Redesigning a nanobody against the arginine repressor, one round at a time

The target is an arginine repressor sequence from metagenomes: MTSFDYAQNIVVLRTMPGLASAACAAIDGMEISGLVGSLAGDDTAILIMRDTGMAESFCSEIHKML
The starting binder is a nanobody, numbered sequentially along its chain: QVQLQESGGGLVQAGGSLRLSCAASGSTSLILQNGWYRQAPGKQRELLASITFFGKTKYADSVKDRFTISRDNAKNTVYLQINSLKPEDTAVYYCNSLAFGPALEVGEYWGQGTQVTVSS

Structure prediction before any mutation:
Amino acid sequence: MTSFDYAQNIVVLRTMPGLASAACAAIDGMEISGLVGSLAGDDTAILIMRDTGMAESFCSEIHKML
Amino acid sequence: QVQLQESGGGLVQAGGSLRLSCAASGSTSLILQNGWYRQAPGKQRELLASITFFGKTKYADSVKDRFTISRDNAKNTVYLQINSLKPEDTAVYYCNSLAFGPALEVGEYWGQGTQVTVSS
């Protein structure tokens, strides 16, 4: 697993040390409709999506842009 | 790697304006947010403005009526319009990107900076 993946409705993002809160703030600013909320650690952010399909779609969209 | 290059700085008289540019290049990446910062000698680096991928902006109170951040997605370039410049605005101005890097990890990337000098 690389720097992001999902389990059920939970998306996990990896960041460089200290950047998880900035990543969450930026993602919140995108106003993604399926995003219920997020939690930032130091190098890891957790996004709670409304359902598994939305978590999978978020990860799929990131892969397509990379 | 995301590579950032600032330009548009220089010497300007008080009351003048400049448009700073920050061009991004390198490997394919998804940019979550761009920011403009400045640092005067002996002071801490200060966040001035930020813009998310979809265009939501935020500004520091000290500059919100004079500075405008914008983004041209086609040119992969972020701008900072800085108006009504004062000698206190003299600093090195840096852009940054919060973006997915080649390892698919969110990182923070900085330019080398562009000098803005405001004379009275």
């Amino acid at each position: 697993m690389t720097s992001f993946d999902y389990a059920q409705n939970i998306v996990v993002l990896r960041t460089m040390p200290g950047l998880a809160s900035a990543a969450c703030a930026a993602i919140d600013g995108m106003e993604i409709s399926g995003l219920v909320g997020s939690l930032a650690g130091d190098d890891t952010a957790i996004l709670i999506m409304r359902d598994t399909g939305m978590a999978e779609s978020f990860c799929s969209e990131i892969h397509k842009m990379l | 790697q995301v590579q950032l290059q600032e330009s548009g700085g220089g010497l300007v008289q008080a009351g003048g304006s400049l448009r700073l540019s920050c061009a991004a290049s390198g490997s394919t990446s998804l940019i979550l947010q761009n920011g403009w910062y400045r640092q005067a000698p002996g002071k801490q680096r200060e966040l001035l403005a930020s813009i998310t991928f979809f265009g939501k902006t935020k500004y520091a109170d000290s500059v919100k009526d004079r500075f405008t951040i914008s983004r041209d997605n086609a040119k992969n370039t972020v701008y900072l319009q800085i108006n009504s410049l004062k000698p206190e605005d003299t600093a090195v101005y840096y852009c940054n990107s919060l973006a997915f890097g080649p390892a698919l990890e969110v990182g923070e990337y900085w330019g080398q900076g562009t000098q803005v000098t405001v004379s009275s």

Every structure and outcome below was computed by a structural model, not measured, so treat the effects as plausible but unverified.

1. Round 1 made two substitutions in the starting design, the first parent: T28V in CDR1 and F54K in CDR2. The pair is predicted to boost binding, and it became the new parent. Residue 28 had no steady contact with the target before or after. Phe54 had packed against the target's Met30, and Lys54 still did, perhaps because lysine's long carbon chain can cover a greasy side chain while its charge stays in water. Binder Val106 also gained contact with the target's Ala23. The two substitutions were not tested apart.

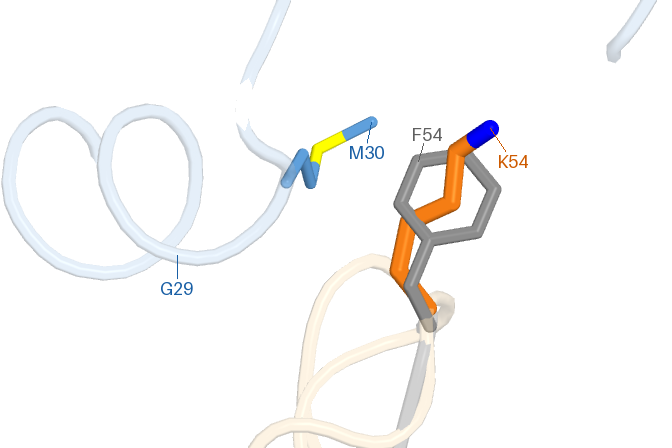
F54K near the target's Gly29 and Met30, with the old side chain in gray, the new one in orange and the target's residues in blue. These views use one predicted model apiece and draw its polar contacts as dashes; the description keeps to bonds found in a majority of the models.

2. Round 2 changed two neighbors in CDR3, V106Y and G107L. The variant is much less likely to bind, by the model, so the parent stayed. In the parent, Val106 paired backbone to backbone with the target's Arg14 and Met16 and packed on Thr15 and Ala23, while Gly107 only grazed Met16 and Leu19. The model could not place the altered loop reliably, leaving no new contacts to compare. Both new side chains are much larger, which may be the trouble.

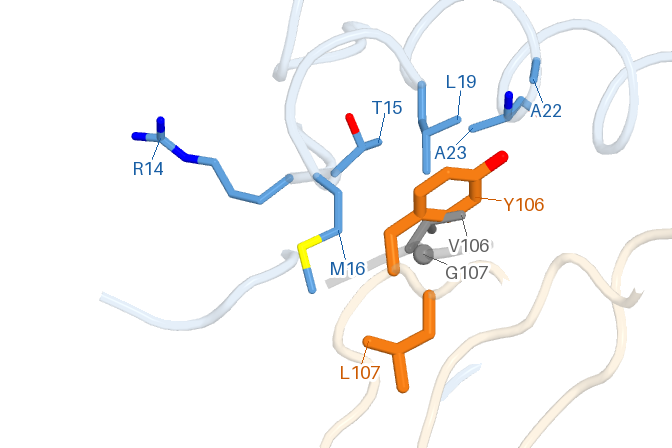
V106Y and G107L, laid onto the parent's pose, near the target's Arg14, Thr15, Met16, Leu19, Ala22 and Ala23.

3. Round 3 paired L98I with F100L, both in CDR3. Together they are computed to be strongly unfavorable, and the parent was kept. Leu98 had rested on the target's Ala22, and Phe100 on Leu13 and Ile62. Neither replacement was placed with confidence, so the contacts cannot say which one did the harm, or why.

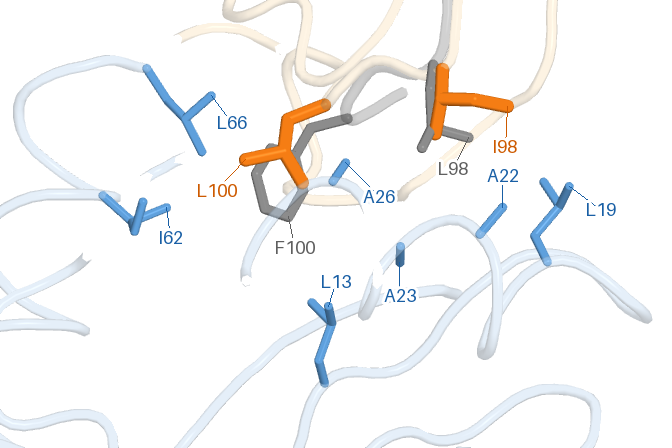
L98I and F100L near the target's Leu13, Leu19, Ala22, Ala23, Ala26, Ile62 and Leu66.

4. Round 4 tested a single CDR3 substitution, E105Y. It is predicted to be neutral, so the parent stayed. Glu105 had packed on the target's Arg14 and Thr15, and its backbone had hydrogen-bonded to Ser3. Tyr105 packed on all three and on Met16, without that hydrogen bond. Nearby, Val106 exchanged Ala23 for Leu13. Tyrosine's larger surface may have made up for losing a negative charge beside Arg14.

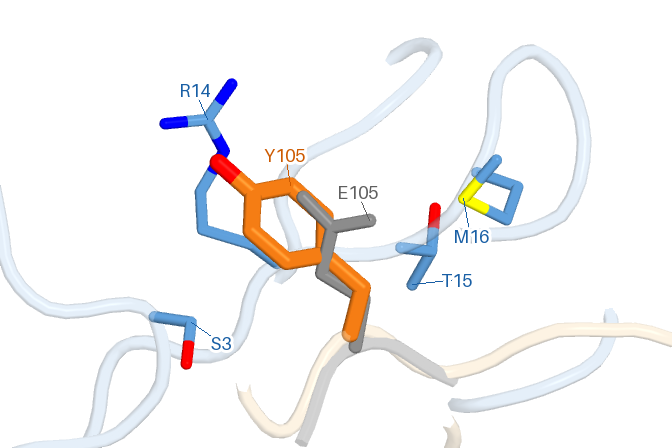
E105Y near the target's Ser3, Arg14, Thr15 and Met16.

5. Round 5 combined S29F in CDR1 with L98I and E105Y in CDR3. The trio is predicted to strengthen binding by a wide margin, and it became the parent. Ser29's side chain had hydrogen-bonded to the backbone of the target's Met65; Phe29 packed on Leu66 instead, a likely match of greasy surfaces. Ile98 kept Ala22 and added Ala26, while Tyr105 touched Ser3, Arg14 and Thr15. Elsewhere, Thr52's side chain hydrogen-bonded to Gly29's backbone, Phe53 reached Met30, and Tyr109 reached Met16. E105Y alone had been neutral, but S29F and L98I remain unseparated.

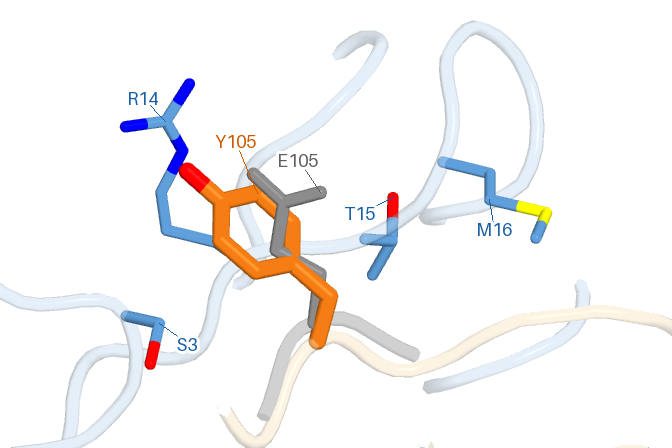
E105Y, as part of this trio, near the target's Ser3, Arg14, Thr15 and Met16.

6. Round 6 made three substitutions: L32A in CDR1, F53M in CDR2 and G107A in CDR3. The set is computed to be highly unfavorable, and the parent stayed. Leu32 had packed on the target's Ala26, Ile27 and Met30; Ala32 merely brushed Ala22 and Ala26, probably because it is too small to fill the space. Met53 left Met30 for Ala26 and Gly29, and Ala107 settled on Met16. Thr52 lost its contacts with Gly29, and Lys54 lost Met30. New contacts from Leu30, Ile98 and Phe100 evidently did not compensate, though no single change can be blamed.

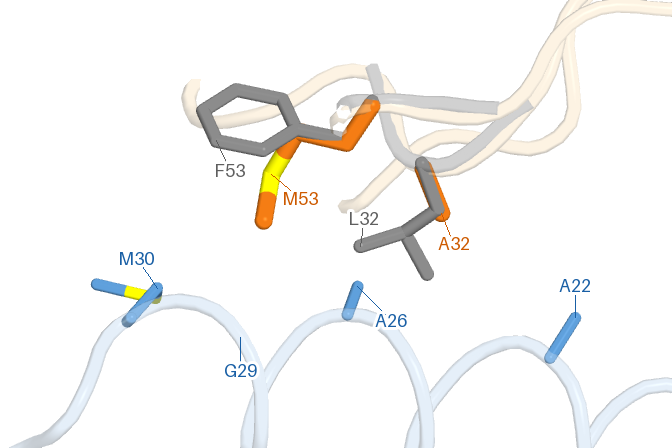
L32A and F53M near the target's Ala22, Ala26, Gly29 and Met30, with the old binder laid onto the new pose.

7. Round 7 tried L30I alone, in CDR1. It is predicted to diminish binding, so the parent was retained. Leu30 had made only light contact with the target's Met30 and Ile62, whereas Ile30 packed on Ile62 and Met65. That looks like an improvement on paper, so the contacts do not explain the result.

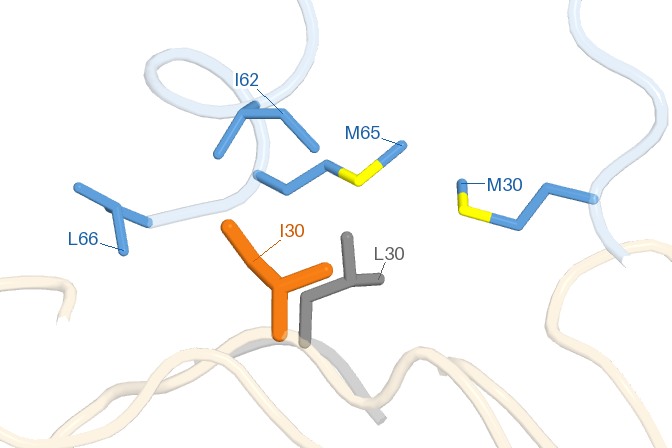
L30I near the target's Met30, Ile62, Met65 and Leu66.

8. Round 8 put in Q33E in CDR1 together with L104D and Y105H in CDR3. The variant is less likely to bind, by the model, and the parent stayed. Residue 33 packed on the target's Ala26 either way. Asp104 still lay against Phe4 and Leu66 and gained a backbone hydrogen bond to Ser3, but a charged side chain is probably a poor partner for those two greasy ones. His105 kept Arg14 and Thr15 and lost Ser3, while Phe100 gained Leu66. The three effects cannot be separated.

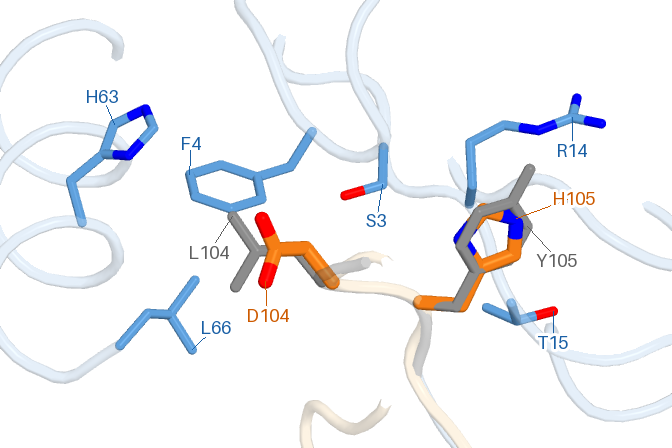
L104D and Y105H near the target's Ser3, Phe4, Arg14, Thr15, His63 and Leu66.

9. Round 9 replaced one CDR2 aromatic with a bigger one, F53W. The model predicts it to be severely deleterious, and the parent was kept. Phe53 had packed on the target's Met30; Trp53 touched both Met30 and Met65, and Leu30 gained Ile62. Added contact did not help here. Tryptophan's bulk may strain the fit, though the contacts do not show it.

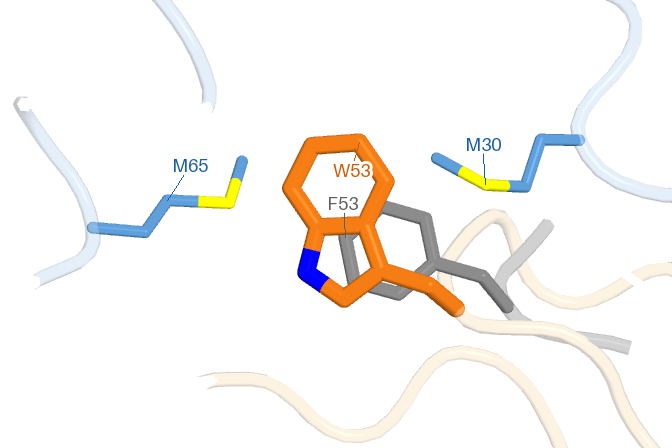
F53W near the target's Met30 and Met65.

10. Round 10 changed two CDR1 positions, F29Q and L32I. The pair is predicted to weaken binding, leaving the parent in place. Phe29 had packed on the target's Leu66, while Gln29 only skimmed Met65 and Leu66, plausibly because a polar side chain suits them less. Ile32 held the same neighbors as Leu32: Ala26, Ile27 and Met30. Val106 lost Ala23. The share owed to each substitution is unknown.

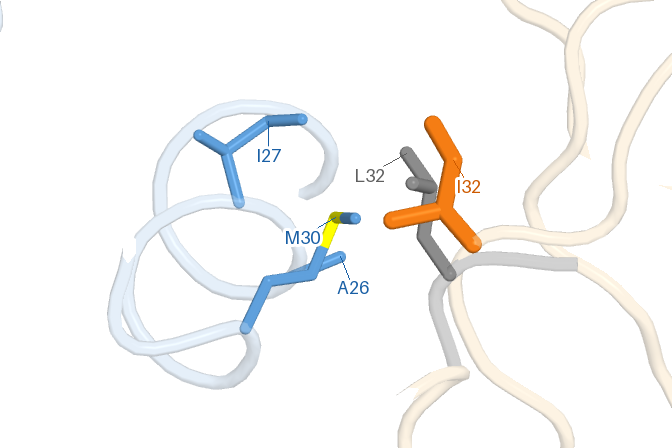
L32I near the target's Ala26, Ile27 and Met30.

11. Round 11 returned to CDR3 with G107I alone. It is computed to be very unfavorable, so the parent stayed. Gly107 had only grazed the target's Met16 and Leu19, so little direct contact was at stake. The model found no reliable placement for the variant, and a bulky side chain may simply not fit here.

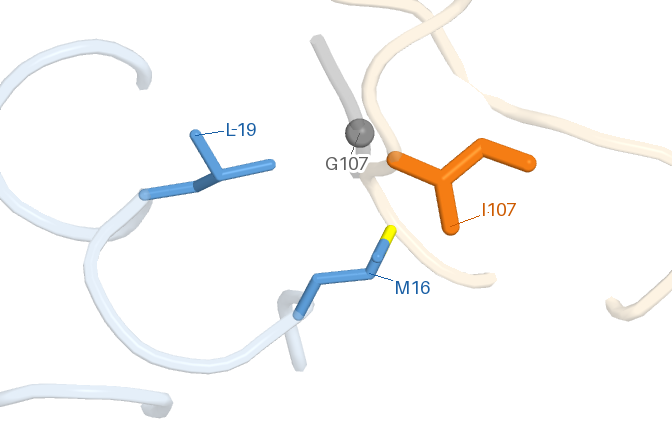
G107I near the target's Met16 and Leu19.

12. Round 12 joined F100L and L104Y, both in CDR3. Together they are far less likely to bind, by the model, and the parent was kept. Phe100 had packed on the target's Phe4 and Ile62, and Leu104 on Phe4 and Leu66. With the new loop not confidently positioned, those contacts can be listed as put at risk, but the damage cannot be assigned to either change.

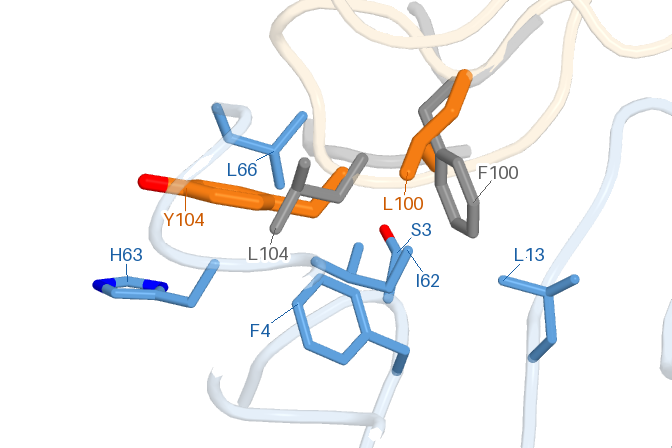
F100L and L104Y near the target's Ser3, Phe4, Leu13, Ile62, His63 and Leu66.

13. Round 13 placed an aromatic in the same tight stretch of CDR3, G107Y. It is predicted to be strongly deleterious, and the parent held. Tyr107 packed on the target's Met16, but the binder's Tyr109 lost that same residue, so the large newcomer may have displaced it. Lys56 gained Gly29, and Tyr105 gained a backbone hydrogen bond to Ser3, without rescuing the prediction.

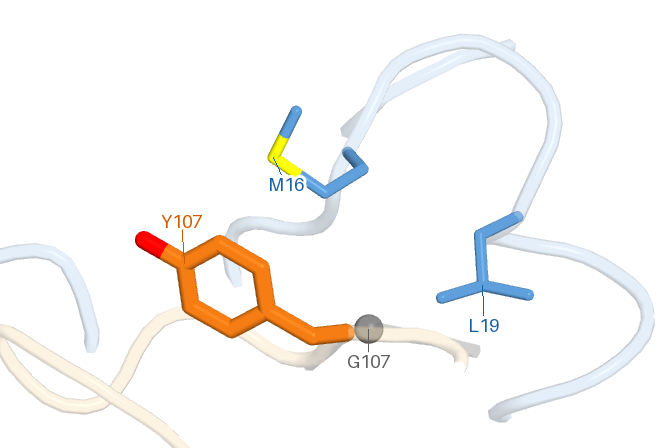
G107Y near the target's Met16 and Leu19.

14. Round 14 made two CDR3 positions more polar, L104Q and Y105D. The pair is predicted to diminish binding, so the parent remained. Gln104 kept the target's Leu66 but lost Phe4, perhaps because a polar side chain gains less from greasy neighbors. Asp105 still packed on Arg14 and Thr15 but lost Ser3; a negative charge beside Arg14 was not enough to offset the rest.

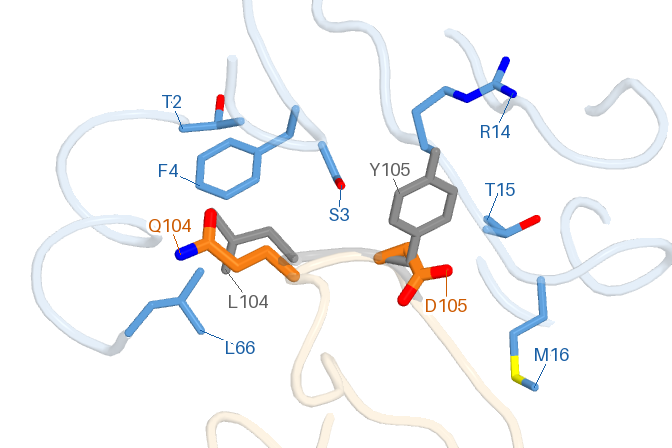
L104Q and Y105D near the target's Thr2, Ser3, Phe4, Arg14, Thr15, Met16 and Leu66.

15. Round 15 revisited CDR1 with V28S. It is computed to be highly favorable, and the variant became the parent. Val28 had no steady contact, and Ser28 just grazed the target's Leu66, too little to explain so large an effect. The rest of the interface shifted too: Lys54 reached Glu31, a pairing of opposite charges, and Phe100 added Ile27 and Phe58. In exchange, Thr52's hydrogen bond to Gly29 disappeared, and Leu104 left Phe4 and Leu66.

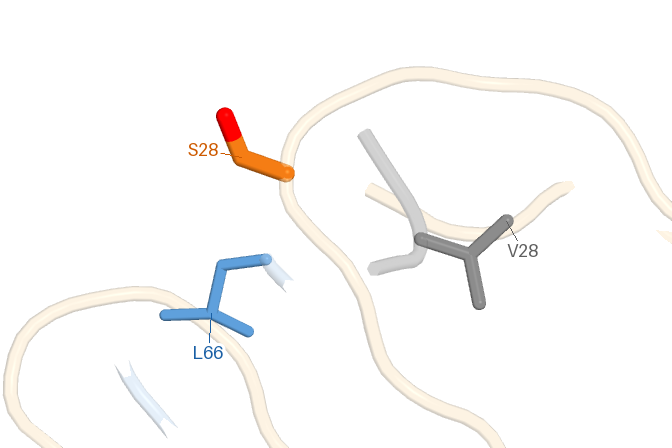
V28S near the target's Leu66, with the old binder laid onto the new pose.

16. Round 16 combined L30I in CDR1, F53Y in CDR2 and F100L in CDR3. The trio is predicted to be neutral, so the parent stayed. Ile30 packed on the target's Ile62, Met65 and Leu66, where Leu30 had only Met65, and Tyr53 added Met65 to Met30. Leu100, smaller than phenylalanine, kept Ile62 but lost Leu13, Ile27 and Phe58. Leu104 gained a backbone-to-backbone hydrogen bond with Arg14, Leu32 gained Ile27, and Gln33 lost Ala26. Gains and losses may roughly cancel.

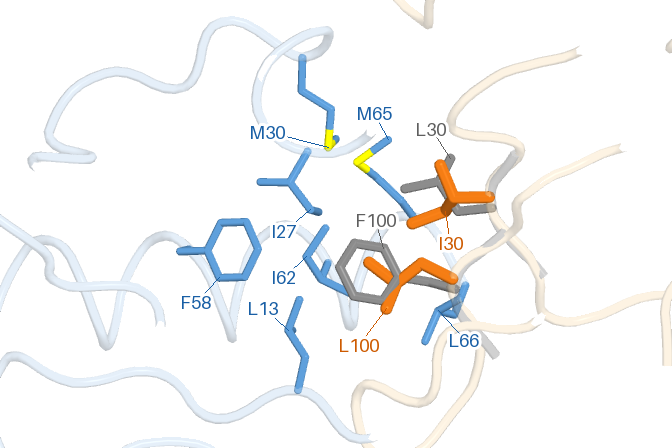
L30I and F100L near the target's Leu13, Ile27, Met30, Phe58, Ile62, Met65 and Leu66.

17. Round 17 trimmed one CDR3 side chain, E108A. The model sees essentially no change in binding, and the parent was kept. Both Glu108 and Ala108 packed on the target's Leu19, which suggests that the glutamate's charge contributes little there.

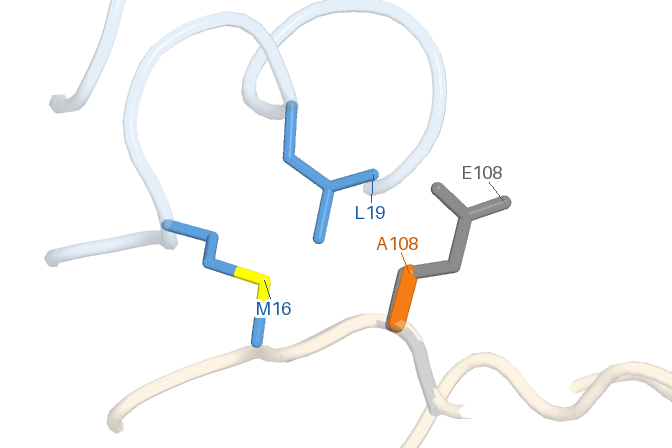
E108A near the target's Met16 and Leu19.

18. Round 18 altered three CDR3 positions: F100R, P102A and V106P. The set is predicted to weaken binding drastically, and the parent stayed. Phe100 had sat among the target's Leu13, Ile27, Phe58 and Ile62, a greasy setting where arginine's charge is probably unwelcome. Pro102 had barely met Leu66, while Val106 had held Arg14 and Met16 through its backbone and packed on Thr15 and Ala23. The new loop had no dependable placement, so the blame cannot be divided.

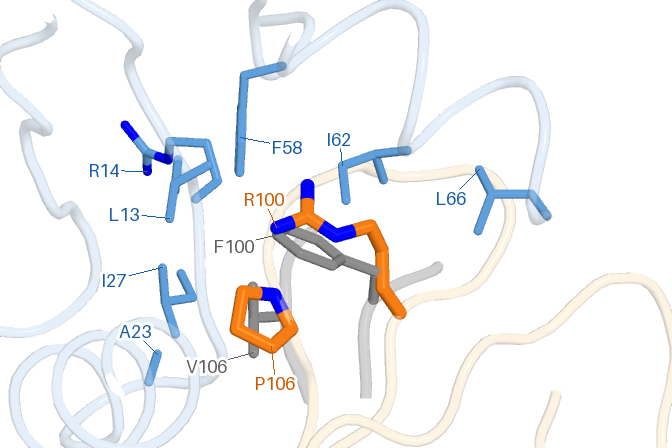
F100R and V106P, laid onto the parent's pose, near the target's Leu13, Arg14, Ala23, Ile27, Phe58, Ile62 and Leu66.

19. Round 19 paired L104F with G107A in CDR3. The pair is much less likely to bind, by the model, and the parent was retained. Leu104 had packed on the target's Leu13, Cys59 and Ile62; the larger Phe104 lay on Phe4, His63 and Leu66 instead. Ala107 packed on Met16. Ile98 lost Ala26, and Phe100 lost Ile27 and Phe58, so the greasy core of the contact seems to have loosened, through one change or both.

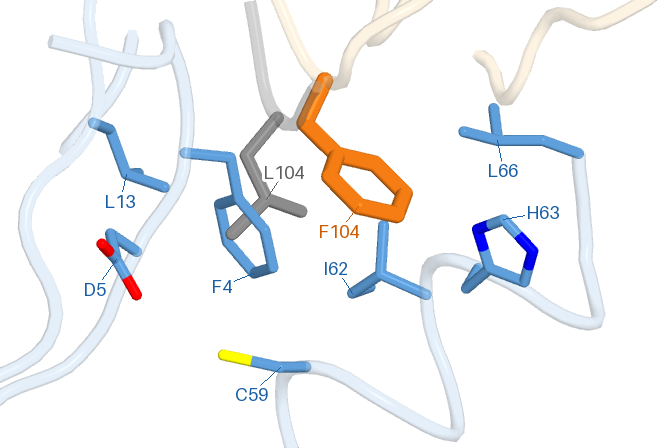
L104F near the target's Phe4, Asp5, Leu13, Cys59, Ile62, His63 and Leu66.

The best design overall is the one from round 15, which carries T28S, S29F, F54K, L98I and E105Y relative to the start and is predicted to bind far better than it.

Final binder: QVQLQESGGGLVQAGGSLRLSCAASGSSFLILQNGWYRQAPGKQRELLASITFKGKTKYADSVKDRFTISRDNAKNTVYLQINSLKPEDTAVYYCNSIAFGPALYVGEYWGQGTQVTVSS

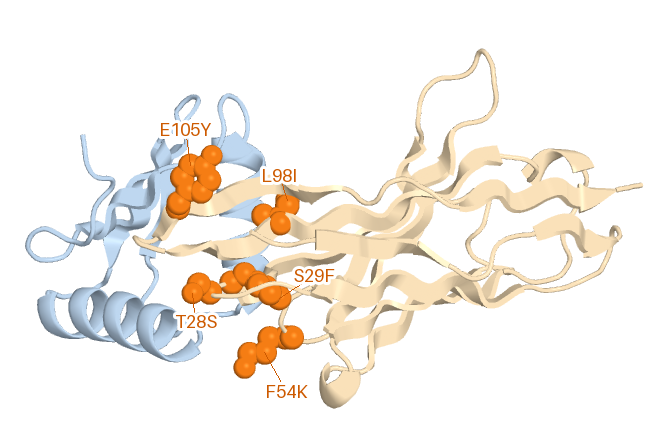
The whole final complex, with the target in pale blue, the binder in pale orange and the side chains that differ from the start as orange spheres.

What this target wants from a binder

The predictions favor a greasy CDR3 centered on Phe100 and Leu104, which meet the target's Leu13, Ile27, Phe58, Cys59 and Ile62. At 104, aspartate, glutamine, tyrosine and phenylalanine all appeared in losing variants, always with partners, so keeping leucine is the cautious choice. At 100, leucine lost in two pairs yet was tolerated in a trio, and arginine appeared only in a loss.

Gly107 is the clearest position to leave alone. Isoleucine and tyrosine each failed there singly, and leucine and alanine failed in combinations. Val106, whose backbone pairs with the target's Arg14 and Met16, also looks worth keeping, though its replacements were never tested alone.

Tyrosine suits position 105, beside Arg14, Thr15 and Met16, but was only neutral by itself. Isoleucine at 98, facing Ala22 and Ala26, appeared in both a loss and a gain. Position 108 seems not to need its charge.

In CDR1, the predictions favor serine at 28, for reasons the contacts leave unclear, and probably phenylalanine at 29. Leucine is the safer choice at 32, against Ala26 and Met30, and at 30, where isoleucine lost alone but was tolerated in company. In CDR2, a medium-sized aromatic at 53 suits Met30, while tryptophan is best avoided. Lysine at 54 can cover Met30 and reach Glu31, though its own share of the gain was never isolated.